# Substitutions in an antibody Fv against a winged helix-turn-helix regulator

The target is a winged helix-turn-helix transcriptional regulator from Absicoccus: MVVHMRTIQRINQINDEINCLYHAASTKMGLADSEMMILYLLHDHEKLSQSDIIQRTGMTKQTVNSAIRRMEKGGWIHLGKRTQHRRIISLTLLGKQVLQQVLGPFIQAEEKIFDDWSQEEINLFLKLNCRYRDQLRHIVDHLSSERR

The starting heavy chain (HC) and light chain (LC), each numbered sequentially, are: VH: QVQLQQSDAELVKPGASVKISCKASGYSATLLESHWAKQKPEQGLEWIGYIVIYWGEIKYNEKFKGKATLTADKSSSTAYMQLNSLTSEDSAVYFCKRGLSGHWGQGTTLTVSS VL: DIQMTQSPASLSVSVGETVTITCRASENIDDELAWYQQKQGKSPQLLVYAADKLEDGVPSRFSGSGSGTQYSLKINSLQSEDFGSYYCQHYYEDPHTFGGGTRLEIK

Predicted structure:
Amino acid sequence: MVVHMRTIQRINQINDEINCLYHAASTKMGLADSEMMILYLLHDHEKLSQSDIIQRTGMTKQTVNSAIRRMEKGGWIHLGKRTQHRRIISLTLLGKQVLQQVLGPFIQAEEKIFDDWSQEEINLFLKLNCRYRDQLRHIVDHLSSERR
Amino acid sequence: QVQLQQSDAELVKPGASVKISCKASGYSATLLESHWAKQKPEQGLEWIGYIVIYWGEIKYNEKFKGKATLTADKSSSTAYMQLNSLTSEDSAVYFCKRGLSGHWGQGTTLTVSS
Amino acid sequence: DIQMTQSPASLSVSVGETVTITCRASENIDDELAWYQQKQGKSPQLLVYAADKLEDGVPSRFSGSGSGTQYSLKINSLQSEDFGSYYCQHYYEDPHTFGGGTRLEIK
Repeated sequence: MVVHMRTIQRINQINDEINCLYHAASTKMGLADSEMMILYLLHDHEKLSQSDIIQRTGMTKQTVNSAIRRMEKGGWIHLGKRTQHRRIISLTLLGKQVLQQVLGPFIQAEEKIFDDWSQEEINLFLKLNCRYRDQLRHIVDHLSSERR
Repeated sequence: QVQLQQSDAELVKPGASVKISCKASGYSATLLESHWAKQKPEQGLEWIGYIVIYWGEIKYNEKFKGKATLTADKSSSTAYMQLNSLTSEDSAVYFCKRGLSGHWGQGTTLTVSS
Repeated sequence: DIQMTQSPASLSVSVGETVTITCRASENIDDELAWYQQKQGKSPQLLVYAADKLEDGVPSRFSGSGSGTQYSLKINSLQSEDFGSYYCQHYYEDPHTFGGGTRLEIK
């Protein structure tokens, strides 16, 4: 008898392997995982608040706070003055050097993964991932807090 | 988390040179500024300068240019400070730190005695 | 160079009292200031960074405050283990100067 893995089990296995690869990358770059994720966001979004980072990454508030404290004490980021109820996180000169010379080459290489993909494959991959995300969001949104 | 270990205390004669080490372990250790400070007995702290081990970028307090020479070994995540032309005024405890604030090494006592 | 004027130079106080130590910078340092505690024969231990952020593991009786050129470290309900020396340091620009220190002695 052949045991069929559920589609969710197969997806979870692939995601676990991808997460392990990102962890290996951060280790080889000499970065904690949370530091790599925050630097990656600052590559894409020059300035962010702590709440922006929490919302975009799904890391817990505690994990983000701890990483921000380490990066601030380390001298990689500035926290600006509170403006409109939030402080903006931006890179120092040293933080920019880490981003540009350590993480930047990885980001460039990562994008090259798609060089061998057709535009149709890329479009379909994005479409299917968005559909999965939206259906999962719908499921999560209908989870009841009264279900204790 | 960065853990720091400094080299042992030194007793040296005037005019000699000494090289103090500060080894770090943990994530990001080579990508942080490695700072040095001096503390003479029953006196305050003075900032000497820093090196970024990964690139070899160095900054000195003007007071210590010529007295201190900062170097590093990237493979061992170790910062070094050489102190030249030693006099009794160089007798102090020397501390290293990684980053702008945070963990200090245990200190290295230097005694310059004839 | 930015000068850090720390006061008082020494204090003699009883357990349970509240202590305030101040640092004045000769120029604005934009909250880029740390407070350290140093016990005799030991390395400095971080208490506060970024003027008002308490380091993990530091008792909540310690607090930092201030902005611009005026900064303070406050110790509420002083404990016997709090005796020692205290230093401020700015890291706004090179050189990263320290305050002159405050020796806290418990009566």

All structures and binding outcomes here are computed predictions, with no experiment behind them.

## The HC and LC CDR2 loops

The first variant pairs HC Y54→F with LC K53→N, and predicted binding is sharply reduced. HC Y54 originally rests against target V102, while LC K53 forms a salt bridge with target E72, close to the like-charged R87. Without the hydroxyl and the positive charge, no reliable complex emerges. Either loss could be responsible.

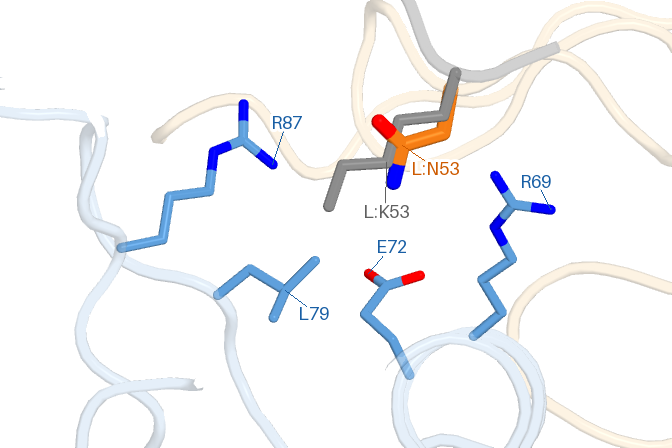
LC K53→N, old side chain in gray and new in orange, with target R69, E72, L79 and R87 in blue. The close-ups each come from a single predicted structure, whose polar contacts are dashed; the text goes by what most predictions agree on, which may be fewer bonds.

HC V52→I with LC E55→D is favored by the calculation and becomes the running best. HC residue 52 only grazes target L94 in either form. The shorter LC aspartate keeps the salt bridge to target K73 but gives up the one to R69. Elsewhere, HC L31 gains contact with target V102, which may contribute to the improvement.

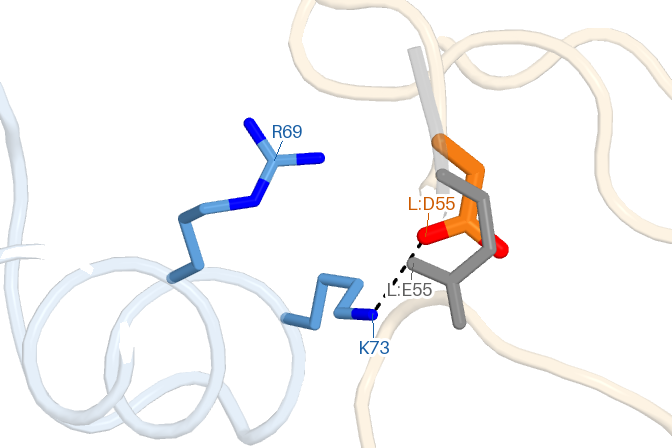
LC E55→D beside target R69 and K73.

## HC CDR3 and target K73

Combining HC I53→P, HC S101→L and LC D55→E reduces predicted binding. The antibody docks differently: HC residue 101 trades its backbone hydrogen bond with target K73 for one with Q97, and meets L94. The LC salt bridge to target K73 also disappears. HC residue 53 makes no lasting contact in either form.

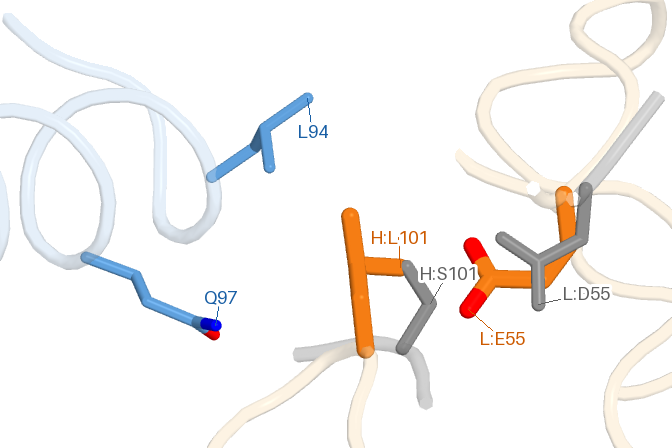
HC S101→L and LC D55→E with target L94 and Q97, the old binder overlaid on the new pose.

HC L100→F plus LC D56→G is strongly disfavored. In the running best, HC L100 bonds backbone to backbone with target K73 and lies against G75, while LC D56 pairs with target R69. The variant has no convincing binding mode, perhaps because the ring fits poorly or the salt bridge is missed.

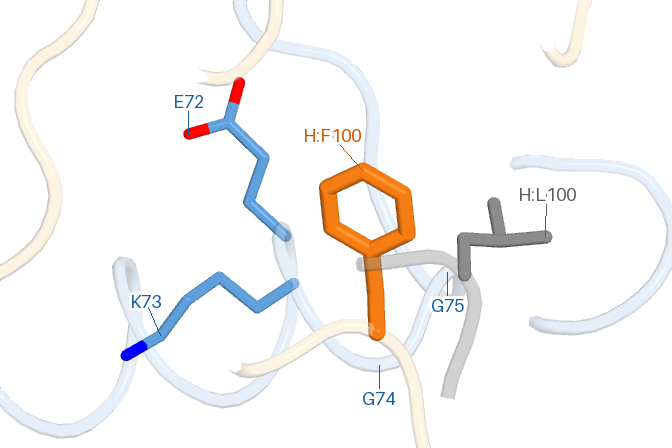
HC L100→F, overlaid on the earlier pose, with target E72, K73, G74 and G75.

With HC G99→T and HC L100→Y, predicted binding falls steeply, and the docking is again uncertain. HC G99 only brushes target K73 and G74, but it adjoins the backbone bond made by HC L100. Both substitutions add bulk where the main chains meet, so crowding is a plausible cause.

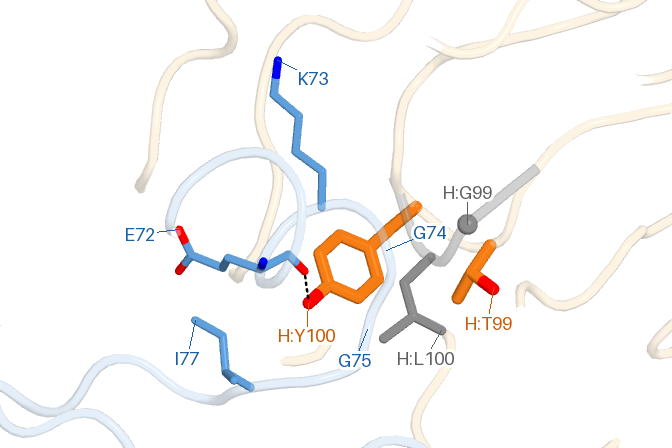
HC L100→Y and HC G99→T near target K73, G74, G75 and I77.

## The target's L94 helix and W76 loop

The calculation favors HC E33→Y, HC W55→F and LC L54→P together, and all three enter the running best. HC Y33 replaces a charged side chain against the nonpolar target L94, which HC F55 and HC I52 now also engage. HC F55 retains target Q97, V98 and Q101, but lacks tryptophan's hydrogen bond to Q101. Both it and HC L31 lose contact with target V102. LC residue 54 has no consistent partner on either side of this comparison. Better burial of target L94 may outweigh the losses.

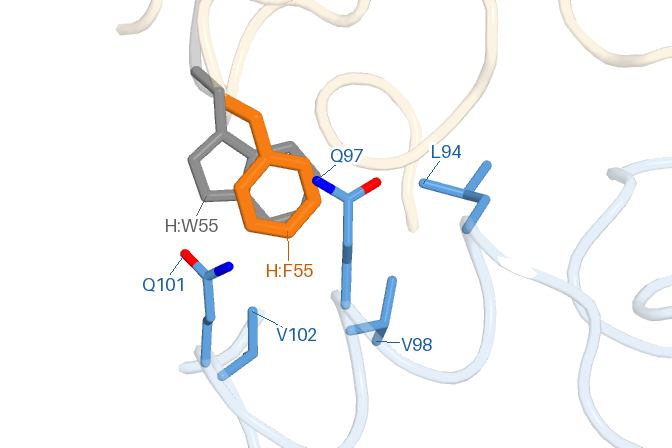
HC W55→F with target L94, Q97, V98, Q101 and V102.

Next come HC S28→D, HC L100→P and LC D30→N, which greatly reduce predicted binding and leave no dependable complex. HC S28 normally hydrogen-bonds to target G30 and E35 and touches W76, so aspartate would put one acid beside another. Proline could also distort the HC backbone at target K73. LC D30 has only a glancing contact with target H78 to lose.

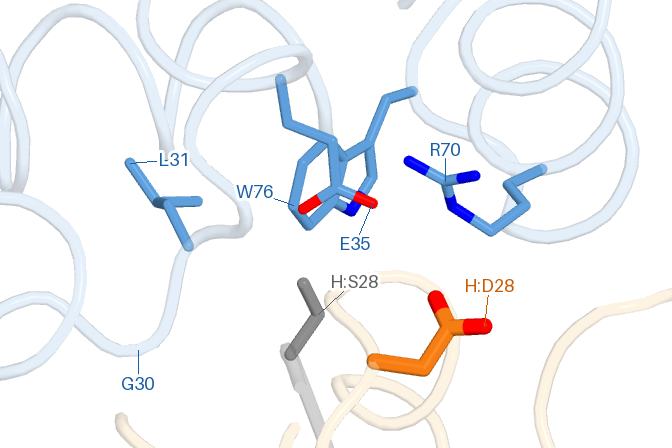
HC S28→D, overlaid on the earlier pose, near target G30, E35 and W76.

HC I52→M with HC S101→L is heavily disfavored. Yet methionine still meets target L94, and leucine keeps the backbone bond to target K73 while adding packing there. LC Y49 even gains a hydrogen bond to target E72. The contacts do not explain this result.

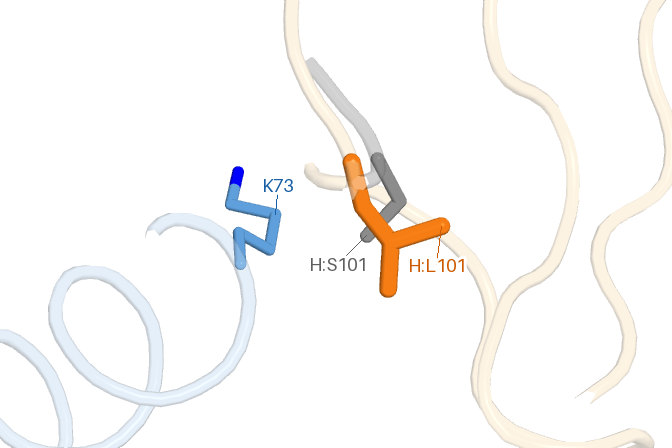
HC S101→L beside target K73.

For HC S28→Y, LC D31→N and LC D55→E, predicted binding is reduced. The tyrosine leans on target E35 and W76 but loses serine's hydrogen bonds to G30 and E35. Neutralizing LC D31 removes a salt bridge to target K81, while LC E55 preserves the one to target K73. Packing by a larger ring seems insufficient to replace the lost polar contacts.

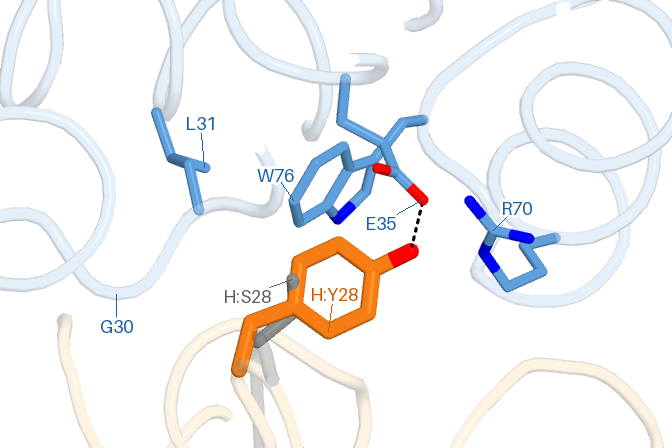
HC S28→Y with target G30, L31, E35, R70 and W76.

The calculation strongly disfavors HC F55→Q, HC E57→L and LC K53→T, and cannot place this variant with confidence. Three features go at once: the HC F55 ring on the target's L94 helix, the HC E57 hydrogen bond to target Q97, and the LC K53 salt bridge to target E72. Their costs cannot be separated.

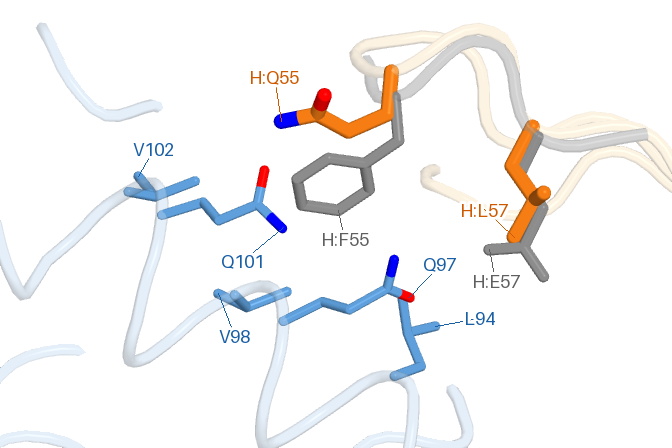
HC F55→Q and HC E57→L, overlaid on the earlier pose, with target L94, Q97, V98 and Q101.

Introducing HC L31→S, LC D30→N and LC D55→E sharply reduces predicted binding, with no trustworthy docking. HC L31 normally nestles against target W76 and V98, a nonpolar surface that serine would cover poorly. That may matter more than altering LC D30, which skims target H78, or LC D55, whose bridge to target K73 glutamate can also make.

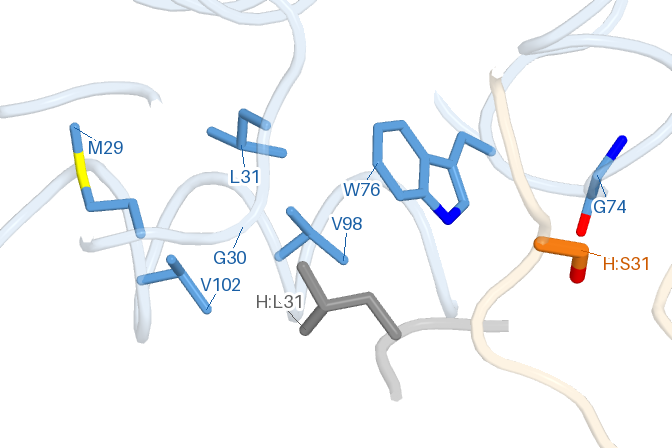
HC L31→S, overlaid on the earlier pose, near target L31, W76, V98 and V102.

## HC CDR3 beside the K73 side chain

HC T30→I, HC S101→V and LC E93→K improve predicted binding, and the running best takes on all three. HC V101 retains the backbone bond to target K73 and adds packing against it. The other two positions make no persistent contact before or after. Compact valine may suit lysine's hydrocarbon stem, but leucine adds similar contact in a disfavored variant, so the credit remains uncertain.

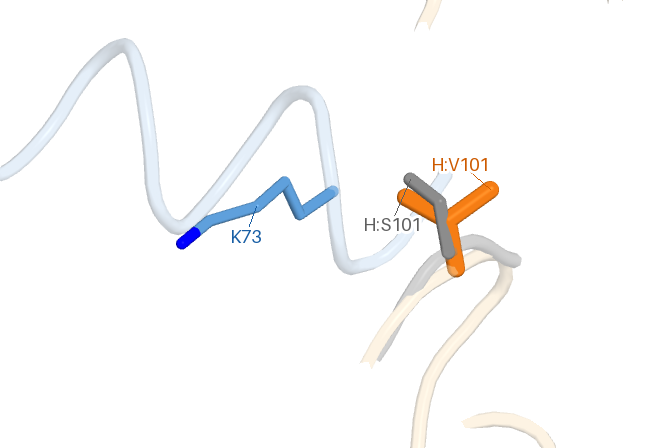
HC S101→V beside target K73.

## The nonpolar face of HC CDR1 and CDR2

A variant with HC Y33→F, HC Y54→T and HC F55→W is strongly disfavored and yields no credible complex. The replaced rings together cover the target helix from L94 to V102. Because earlier designs accommodate HC W55, suspicion falls more on losing the HC Y54 ring at target V102, or the HC Y33 hydroxyl.

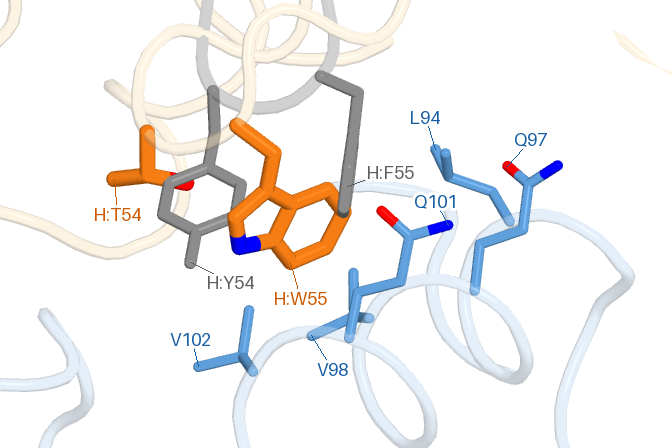
HC F55→W and HC Y54→T with target L94, Q97, V98, Q101 and V102.

Predicted binding drops with HC L32→V, HC Y33→L and HC Y54→W. HC residues 33 and 54 keep their respective target partners, L94 and V102. The shorter HC V32, however, leaves target G74 and W76 for L94, and uncovering that patch may be the cost.

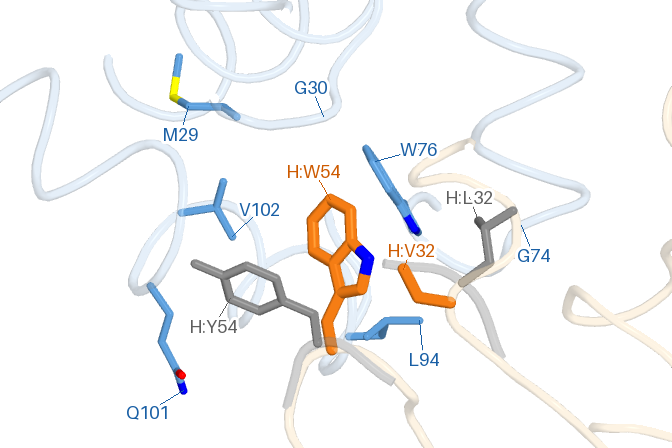
HC L32→V and HC Y54→W near target G74, W76, L94 and V102.

HC S28→T, HC L31→K and HC L100→P are disfavored together. Threonine touches target W76 but loses the hydrogen bonds to G30 and E35. Lysine keeps target W76 and reaches M29 and V102, while giving up L31 and V98. Proline sits against target G74 and G75, but both HC backbone bonds to target K73 vanish, as does one from LC P54 to target R69. New hydrogen bonds, from HC E57 to target Q97 and LC E32 to target H78, apparently fail to compensate.

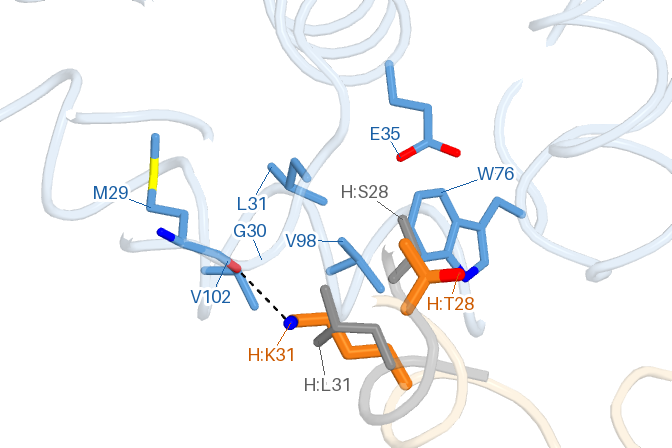
HC L31→K and HC S28→T near target M29, G30, E35, W76 and V102.

With HC L31→F, HC L32→N and HC F55→Y, predicted binding is greatly reduced. HC F31 exchanges target V98 for V102 and loses its backbone bond to W76. HC N32 hydrogen-bonds to target W76 instead of packing against it and G74. HC Y55 keeps only target Q97. Together, these changes suggest an eroded nonpolar core.

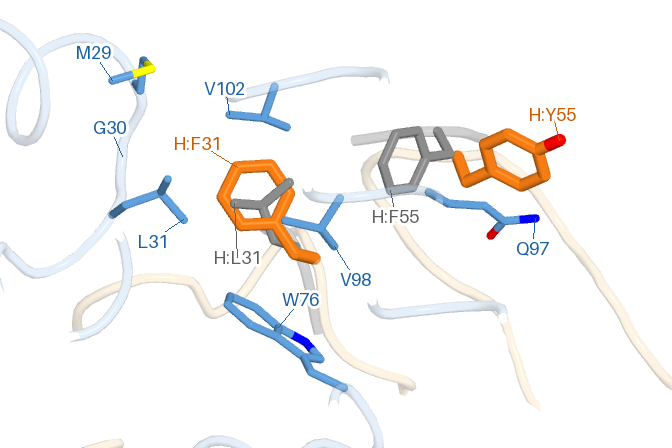
HC L31→F and HC F55→Y near target W76, Q97, V98 and V102.

## The whole interface

The overall best carries HC T30→I, E33→Y, V52→I, W55→F and S101→V, plus LC L54→P, E55→D and E93→K. Its interface is confidently modelled, and its predicted binding is greatly improved over the start.

Its sequence is: VH: QVQLQQSDAELVKPGASVKISCKASGYSAILLYSHWAKQKPEQGLEWIGYIIIYFGEIKYNEKFKGKATLTADKSSSTAYMQLNSLTSEDSAVYFCKRGLVGHWGQGTTLTVSS VL: DIQMTQSPASLSVSVGETVTITCRASENIDDELAWYQQKQGKSPQLLVYAADKPDDGVPSRFSGSGSGTQYSLKINSLQSEDFGSYYCQHYYKDPHTFGGGTRLEIK

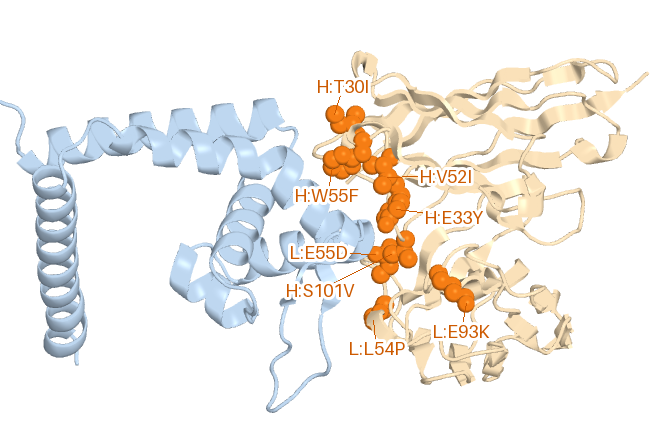
The final complex, with the target pale blue, the binder pale orange and side chains that differ from the start as orange spheres.

Every variant combines substitutions, so preferences at single positions are inferences. The predictions favor a nonpolar center: leucines at HC 31 and 32 against target W76, HC Y33, I52 and F55 around target L94, and HC Y54 on target V102.

Around that center, they favor a small hydroxyl side chain, HC S28, bonding to target G30 and E35, and aliphatic HC L100 and V101 with their backbones bonded to target K73. Acidic LC D55 and D56 complement target K73 and R69, basic LC K53 pairs with target E72, and LC Y49 lies across all three.

The predictions argue against replacing HC S28, putting aromatic rings or proline at HC 100, making HC 31, 32 or 55 more polar, and removing the charges at LC 53 or 56.